# Antibody recognition of an archaeal DUF5678 protein

The target is a DUF5678 domain-containing protein from Archaea, possibly a single domain of a longer chain. Its binding site spans a helix rich in charged residues and the neighbouring strands and loops.

Target sequence: MRENYEWFIKTDFSKYAGKWIATIGKKVVAEGDDAEAVYKEAKNKYPGKKPSLAKIPTGDTLVL

Starting antibody Fv: VH: EVQLVQSGAEVKKPGASVKVSCKASGYNINDYFMHWVRQAPGQGLEWIGYIWSYFGVTTYRRKFQGRVTMTADTSTSTVYMELSSLRSEDTAVYYCARKNVFKSAYDYWGQGTLVTVSS VL: DVQVTQSPSSLSASVGDRVTITCRSSQSLVDKKNKNALSWYLHKPGKAPQLLIYEATNRASGVPDRFSGSGSGTDFTLTISSLQPEDFATYYCQQSNASPSTFGQGTKVEIK

Here is the predicted structure of the unmutated complex.
Amino acid sequence: MRENYEWFIKTDFSKYAGKWIATIGKKVVAEGDDAEAVYKEAKNKYPGKKPSLAKIPTGDTLVL
Amino acid sequence: EVQLVQSGAEVKKPGASVKVSCKASGYNINDYFMHWVRQAPGQGLEWIGYIWSYFGVTTYRRKFQGRVTMTADTSTSTVYMELSSLRSEDTAVYYCARKNVFKSAYDYWGQGTLVTVSS
Amino acid sequence: DVQVTQSPSSLSASVGDRVTITCRSSQSLVDKKNKNALSWYLHKPGKAPQLLIYEATNRASGVPDRFSGSGSGTDFTLTISSLQPEDFATYYCQQSNASPSTFGQGTKVEIK
Repeated sequence: MRENYEWFIKTDFSKYAGKWIATIGKKVVAEGDDAEAVYKEAKNKYPGKKPSLAKIPTGDTLVL
Repeated sequence: EVQLVQSGAEVKKPGASVKVSCKASGYNINDYFMHWVRQAPGQGLEWIGYIWSYFGVTTYRRKFQGRVTMTADTSTSTVYMELSSLRSEDTAVYYCARKNVFKSAYDYWGQGTLVTVSS
Repeated sequence: DVQVTQSPSSLSASVGDRVTITCRSSQSLVDKKNKNALSWYLHKPGKAPQLLIYEATNRASGVPDRFSGSGSGTDFTLTISSLQPEDFATYYCQQSNASPSTFGQGTKVEIK
């Protein structure tokens, strides 16, 4: 759990700039422009898991 | 049994703000998006936006951007919608609705809160 | 925005009548899982809206089997096979395939 946070802050997410992402562990499992749609996709792929949601900024600011 | 119970009717003057509450029971609000929808007199249903309390995620319809704020208090299982700079055309019944994202539908709704904006 | 248009805007009917309401979308409502993201609601003044049909054809829990949904893509129908006294209400379709989600203008079903 703490290692997932450290992975997240150290990882380059520039290809997702301006997008919502869903992560499970150290893996991005869905991305898109609408947070609800991204969450639905992640839960469809991994129904027994708790995905995290984050919006990736277009700059160097990270929102958790 | 899932229930959404909203705060009571409000009468406001133009330029004021209103904050409507929606208390959820029978489920964990961290597990679902909560949407807000309104109906002005003689009009149909209009989507306002949603909040996911677990992540603090909000999305607002463009026409409300800058005037609406949605918040949640997980300790009381309550979601709030605040609308500022009220106008007479904001007179409406405001509903909270739980989104079932797998069904792409609102499976439970609050009873509605009438907000009247008048001089 | 995706437009959804209902027909008719209102109708008068008697208990026992078969009632049909149509909903047409300006864009296909078929999602990535090949499901139609269209729902139907019943709404009475002073009450919360009630979900009747989701994914175009599935009845929500507790909804009587006299309510059925059909259609795909852009054209959808709600049918009430034998109208009951409690069915006099306004009915709305809603698309949830595109943001913002949008509602039809409503169909008021009145007692004849």

Structures and effects on binding are computed from a model's assessment of the interface, not measured. Numbering is sequential along each chain, without an antibody scheme. Each step modifies the best design so far, called the reference, and is compared with it.

## Step 1: heavy-chain F33L, V57W, K99R and S104T

In the starting design, heavy-chain F33 rests against target E36 and Y39, and V57 against target W20. Heavy-chain K99 forms a salt bridge with target E36, and S104 hydrogen-bonds to target K40.

Predicted affinity decreases when all four are replaced. The variant cannot be placed reliably on the target, so the cause remains open.

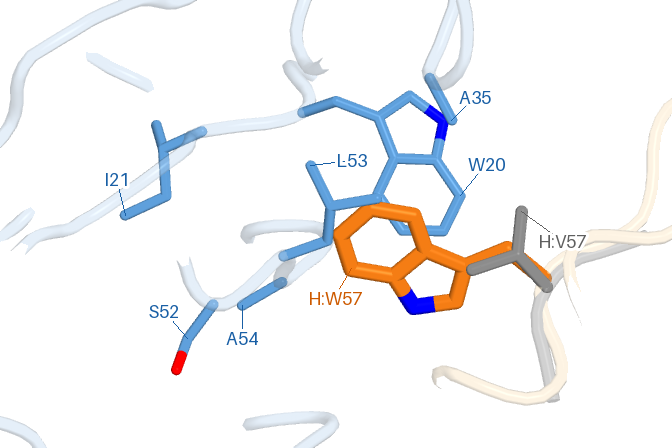
Heavy-chain V57W, overlaid on the reference pose near target W20 and L53, with the old side chain gray, the new one orange and target residues blue. In every panel, a dashed line is a polar contact in that particular model; a bond that most other predictions lack is treated as absent in the text.

## Step 2: heavy-chain Y50W, F55L and F102L, light-chain D31T

Heavy-chain Y50 hydrogen-bonds to target D34 and the E36 backbone, F55 covers target S52 and L53, and F102 meets target K43. Light-chain D31 pairs with target K40.

The combination lowers predicted affinity and leaves the binding geometry uncertain. Losing the tyrosine hydroxyl or the aspartate charge could contribute.

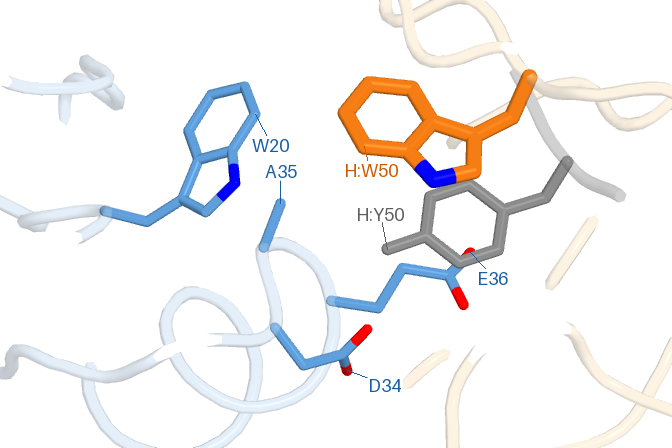
Heavy-chain Y50W beside target D34, A35 and E36.

## Step 3: heavy-chain F33Y, light-chain K33H

The heavy-chain ring lying against target E36 and Y39 gains a hydroxyl, while the light-chain lysine touching target N44 becomes histidine.

Predicted affinity falls. Without a dependable model of the complex, neither replacement can be singled out.

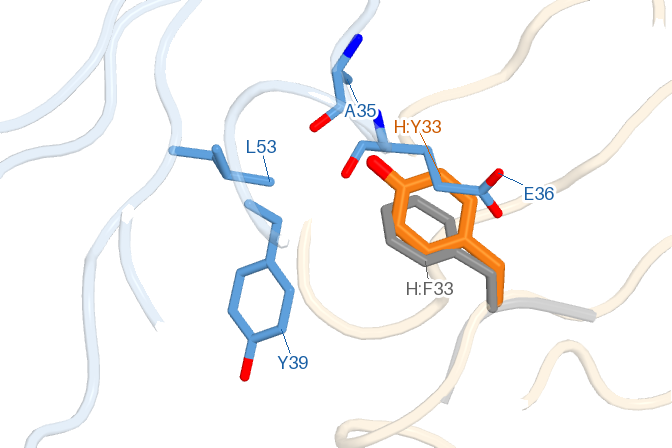
Heavy-chain F33Y, overlaid on the reference pose near target E36 and Y39.

## Step 4: heavy-chain W52Q, F55L and V101G, light-chain D31G

Heavy-chain W52 contacts target Y39, F55 contacts target S52 and L53, and V101 lies against target E36 and K40. Light-chain D31 forms a salt bridge with that same lysine.

The result is a decrease in predicted affinity, with no well-defined binding mode. Every side chain shrinks, so lost packing is a plausible cause, as is the lost charge.

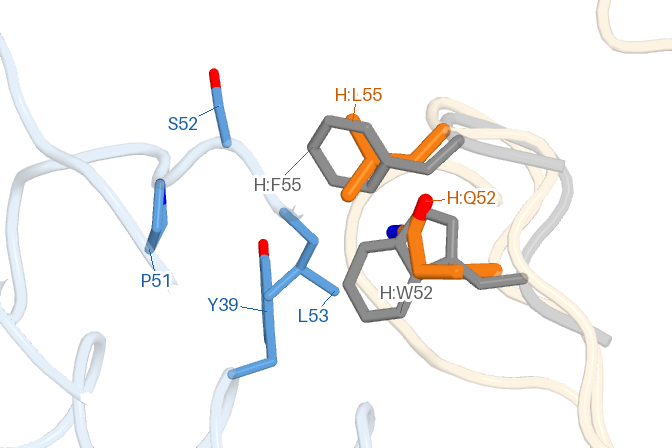
Heavy-chain F55L and W52Q beside target Y39, S52 and L53.

## Step 5: heavy-chain K99D

This replacement reverses the charge of the CDR-H3 lysine paired with target E36.

Predicted affinity decreases. The new contacts are uncertain, but aspartate cannot preserve the salt bridge and probably repels the glutamate.

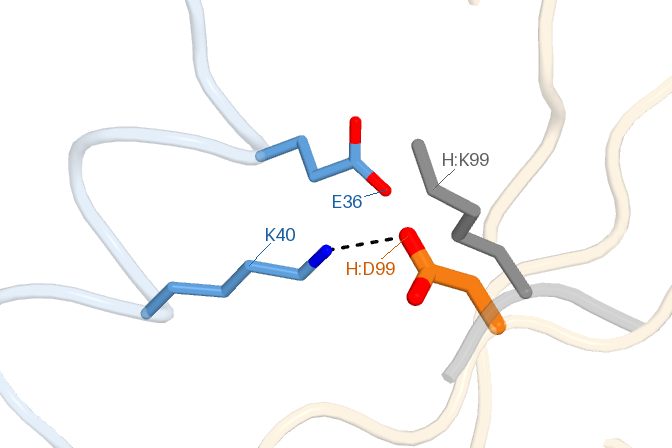
Heavy-chain K99D with target E36 and K40.

## Step 6: heavy-chain S104G

Glycine replaces the CDR-H3 serine that hydrogen-bonds to target K40.

Predicted affinity is essentially unchanged, and the reference keeps serine. Glycine makes no consistent contact, suggesting that this bond adds little, perhaps because light-chain D31 also engages the lysine.

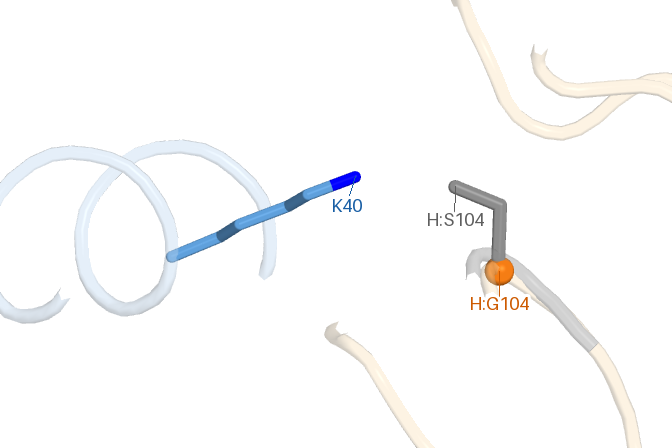
Heavy-chain S104G beside target K40.

## Step 7: heavy-chain F33N

A small polar amide replaces the CDR-H1 ring resting on target E36 and Y39.

This lowers predicted affinity. No reliable geometry emerges, but asparagine probably cannot supply the broad nonpolar face that phenylalanine presents to the helix.

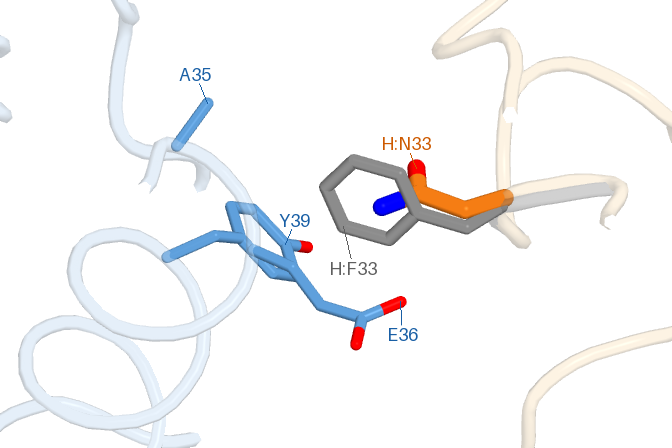
Heavy-chain F33N, overlaid on the reference pose near target A35, E36 and Y39.

## Step 8: heavy-chain F33Q, H35G, Y50D and F55P

Heavy-chain F33, H35 and Y50 surround target E36 with packing and hydrogen bonds, and Y50 also bonds to target D34. Heavy-chain F55 covers target S52 and L53.

Predicted affinity drops, and the complex is poorly defined. Possible causes include the loss of aromatic surface and a new negative charge beside the target's acids.

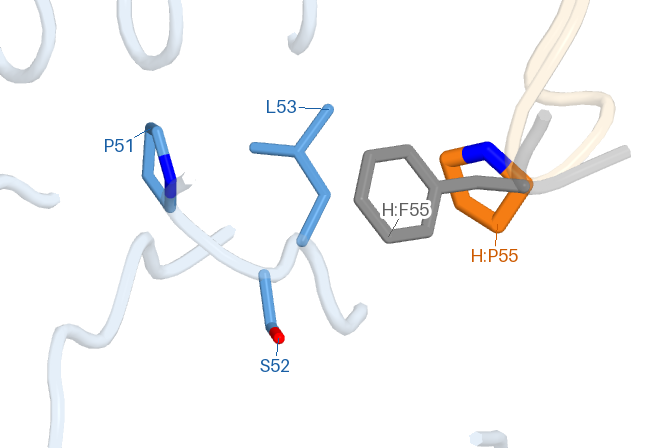
Heavy-chain F55P, overlaid on the reference pose near target P51, S52 and L53.

## Step 9: heavy-chain Y50W, F55I and F102Y, light-chain S99T

Heavy-chain Y50 engages target D34 and E36, F55 meets target S52 and L53, and F102 meets target K43. Light-chain S99 only grazes target D34.

Together the replacements decrease predicted affinity, leaving no trustworthy contacts to interpret. Heavy-chain Y50W also appears in step 2, but neither step isolates it.

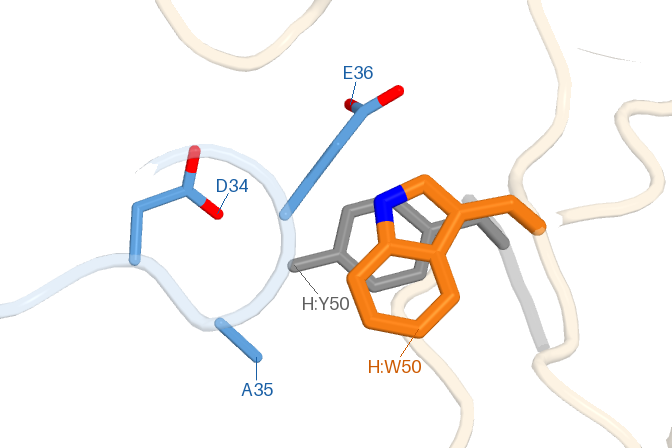
Heavy-chain Y50W near target D34, A35 and E36.

## Step 10: heavy-chain K99N

The lysine paired with target E36 becomes a neutral asparagine.

Predicted affinity declines, so the starting design remains the reference. Although the variant's placement is uncertain, this step and step 5 suggest that losing the long, positive side chain is costly even without charge repulsion.

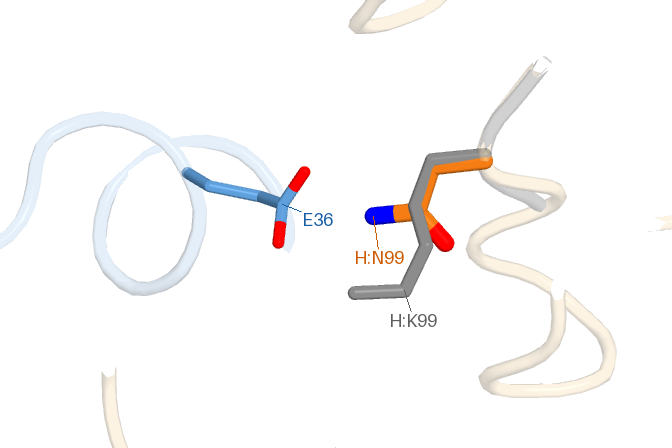
Heavy-chain K99N, overlaid on the reference pose near target E36.

## Step 11: light-chain K33F

Phenylalanine replaces the CDR-L1 lysine that touches target N44.

Predicted affinity increases greatly, and the variant becomes the reference. The ring lies across target K40, E41 and N44. Long charged side chains have nonpolar stems, and a ring probably covers these better than a flexible lysine does. Removing a positive charge near target K40 may also help.

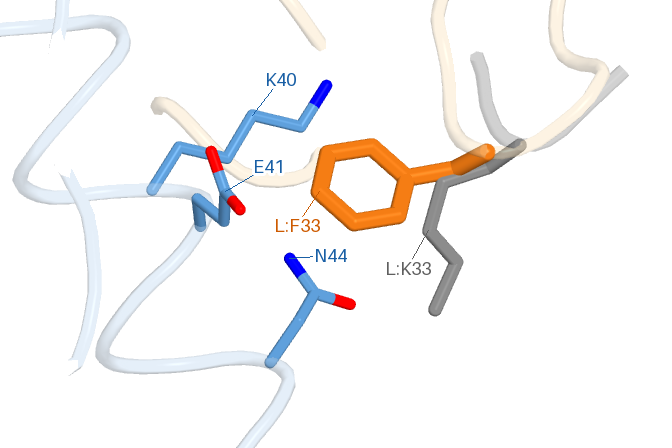
Light-chain K33F beside target K40, E41 and N44.

## Step 12: heavy-chain V57I, light-chain S101R

Heavy-chain V57 in CDR-H2 touches target W20, while light-chain S101 in CDR-L3 has no consistent partner.

With both replacements, predicted affinity increases, and both are carried forward. Isoleucine reaches target L53 as well as W20, and arginine forms salt bridges with target D34 and E36. A backbone hydrogen bond between heavy-chain V101 and target K40 is lost. Added packing, charge pairing or both could explain the gain.

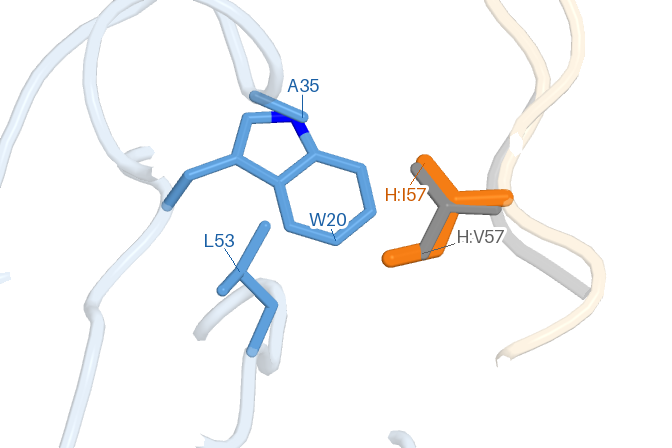
Heavy-chain V57I with target W20, A35 and L53.

## Step 13: heavy-chain W52M, I57V and S104N, light-chain T57S

In the reference, heavy-chain W52 contacts target Y39 and L53, I57 contacts target W20 and L53, and S104 bonds to target K40. Light-chain T57 makes no lasting contact.

Predicted affinity stays about level, and the reference is retained. Methionine only brushes target Y39, valine loses target L53, and asparagine rests against target K40. Light-chain S57 remains unengaged. Elsewhere, heavy-chain F55 gains target Y39 and light-chain F33 gains target K45, while heavy-chain V101 loses target E36. These shifts may offset one another.

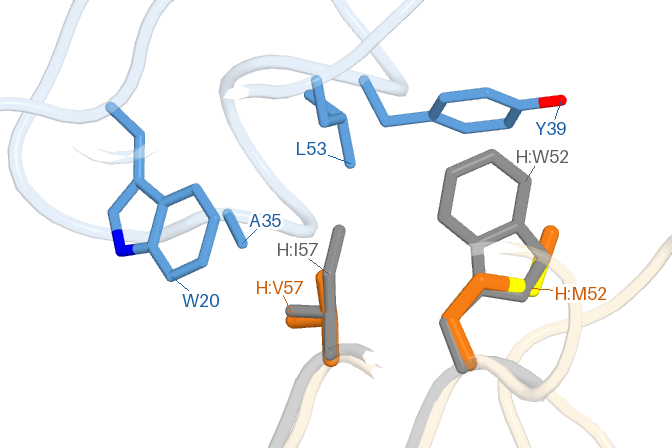
Heavy-chain I57V and W52M near target W20, Y39 and L53.

## Step 14: heavy-chain Y50N, light-chain R101N

Heavy-chain Y50 hydrogen-bonds to target D34 and the backbone of A35 and E36. Light-chain R101 pairs with both of those acidic residues.

Predicted affinity decreases sharply, and the reference stands. Heavy-chain N50 scarcely reaches target E36, and light-chain N101 has no stable partner. The network around the acids appears important, although the two losses cannot be weighed separately.

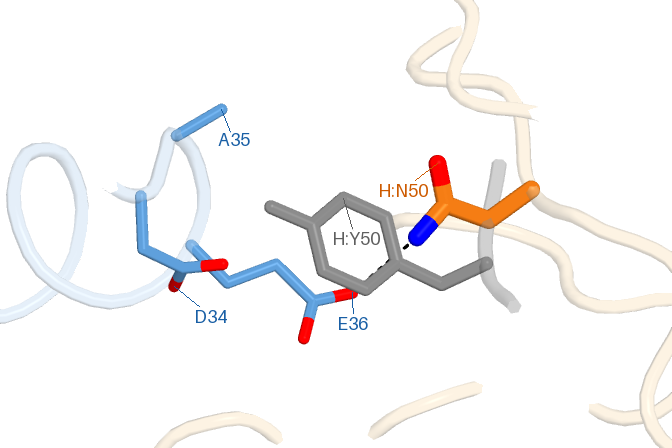
Heavy-chain Y50N beside target D34, A35 and E36.

## Step 15: heavy-chain W52M, Y54E and F102L, light-chain A98S

Heavy-chain W52 lies against target Y39 and L53, Y54 against target K50, and F102 against target K43. Light-chain A98 has no regular contact.

Predicted affinity increases, and all four replacements are kept. Methionine retains target Y39, glutamate forms a salt bridge with target K50, and leucine spans target K43 and N44. Light-chain S98 remains unengaged. Heavy-chain D31 now also pairs with target K50, and heavy-chain F33 gains target A35. Charge pairing at the target lysine is a plausible contributor, but no replacement is tested alone.

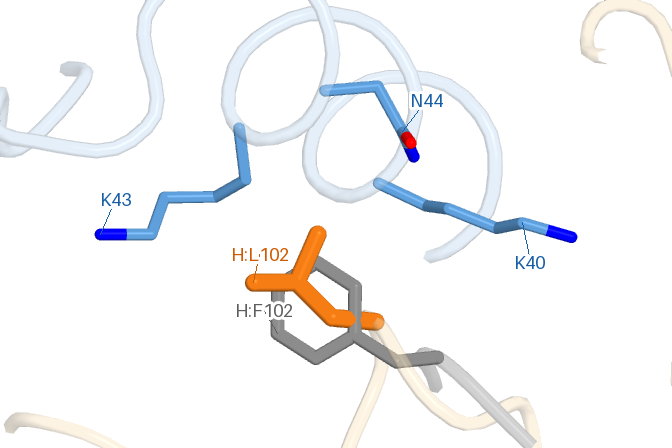
Heavy-chain F102L near target K40, K43 and N44.

## The resulting design

The step 15 variant is the best overall, with far higher predicted affinity than the start. It carries heavy-chain W52M, Y54E, V57I and F102L, and light-chain K33F, A98S and S101R.

Final sequence: VH: EVQLVQSGAEVKKPGASVKVSCKASGYNINDYFMHWVRQAPGQGLEWIGYIMSEFGITTYRRKFQGRVTMTADTSTSTVYMELSSLRSEDTAVYYCARKNVLKSAYDYWGQGTLVTVSS VL: DVQVTQSPSSLSASVGDRVTITCRSSQSLVDKFNKNALSWYLHKPGKAPQLLIYEATNRASGVPDRFSGSGSGTDFTLTISSLQPEDFATYYCQQSNSSPRTFGQGTKVEIK

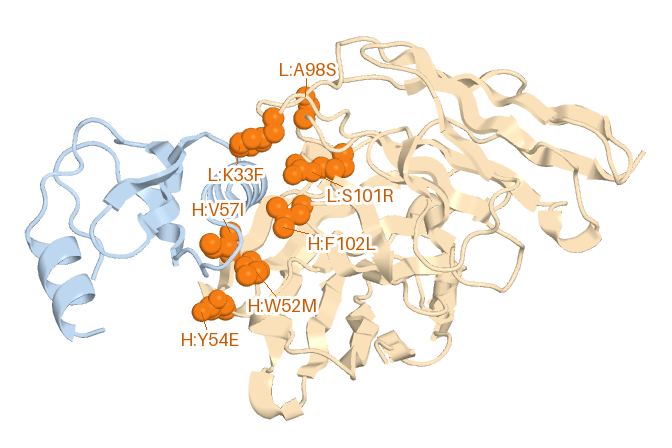
The whole final complex, with the target pale blue, the binder pale orange and side chains that differ from the start as orange spheres.

## What the target wants from a binder

The predictions favor positive charges and hydrogen-bond donors around target D34 and E36, supplied by heavy-chain H35, Y50 and K99 and light-chain R101. Along the helix, they favor phenylalanine at position 33 of both chains. Those two rings and heavy-chain K99 have the clearest support, because single replacements test them.

On less direct evidence, they favor nonpolar side chains at heavy-chain 52, 55 and 57 over target Y39, L53 and W20. Acidic partners also appear to suit the target's lysines: light-chain D31 for K40, and heavy-chain D31 and E54 for K50. The hydrogen bond from heavy-chain S104 seems dispensable.

The predictions argue against a short neutral or acidic residue at heavy-chain 99, a small polar residue at heavy-chain 33, and giving up heavy-chain Y50 and light-chain R101 together.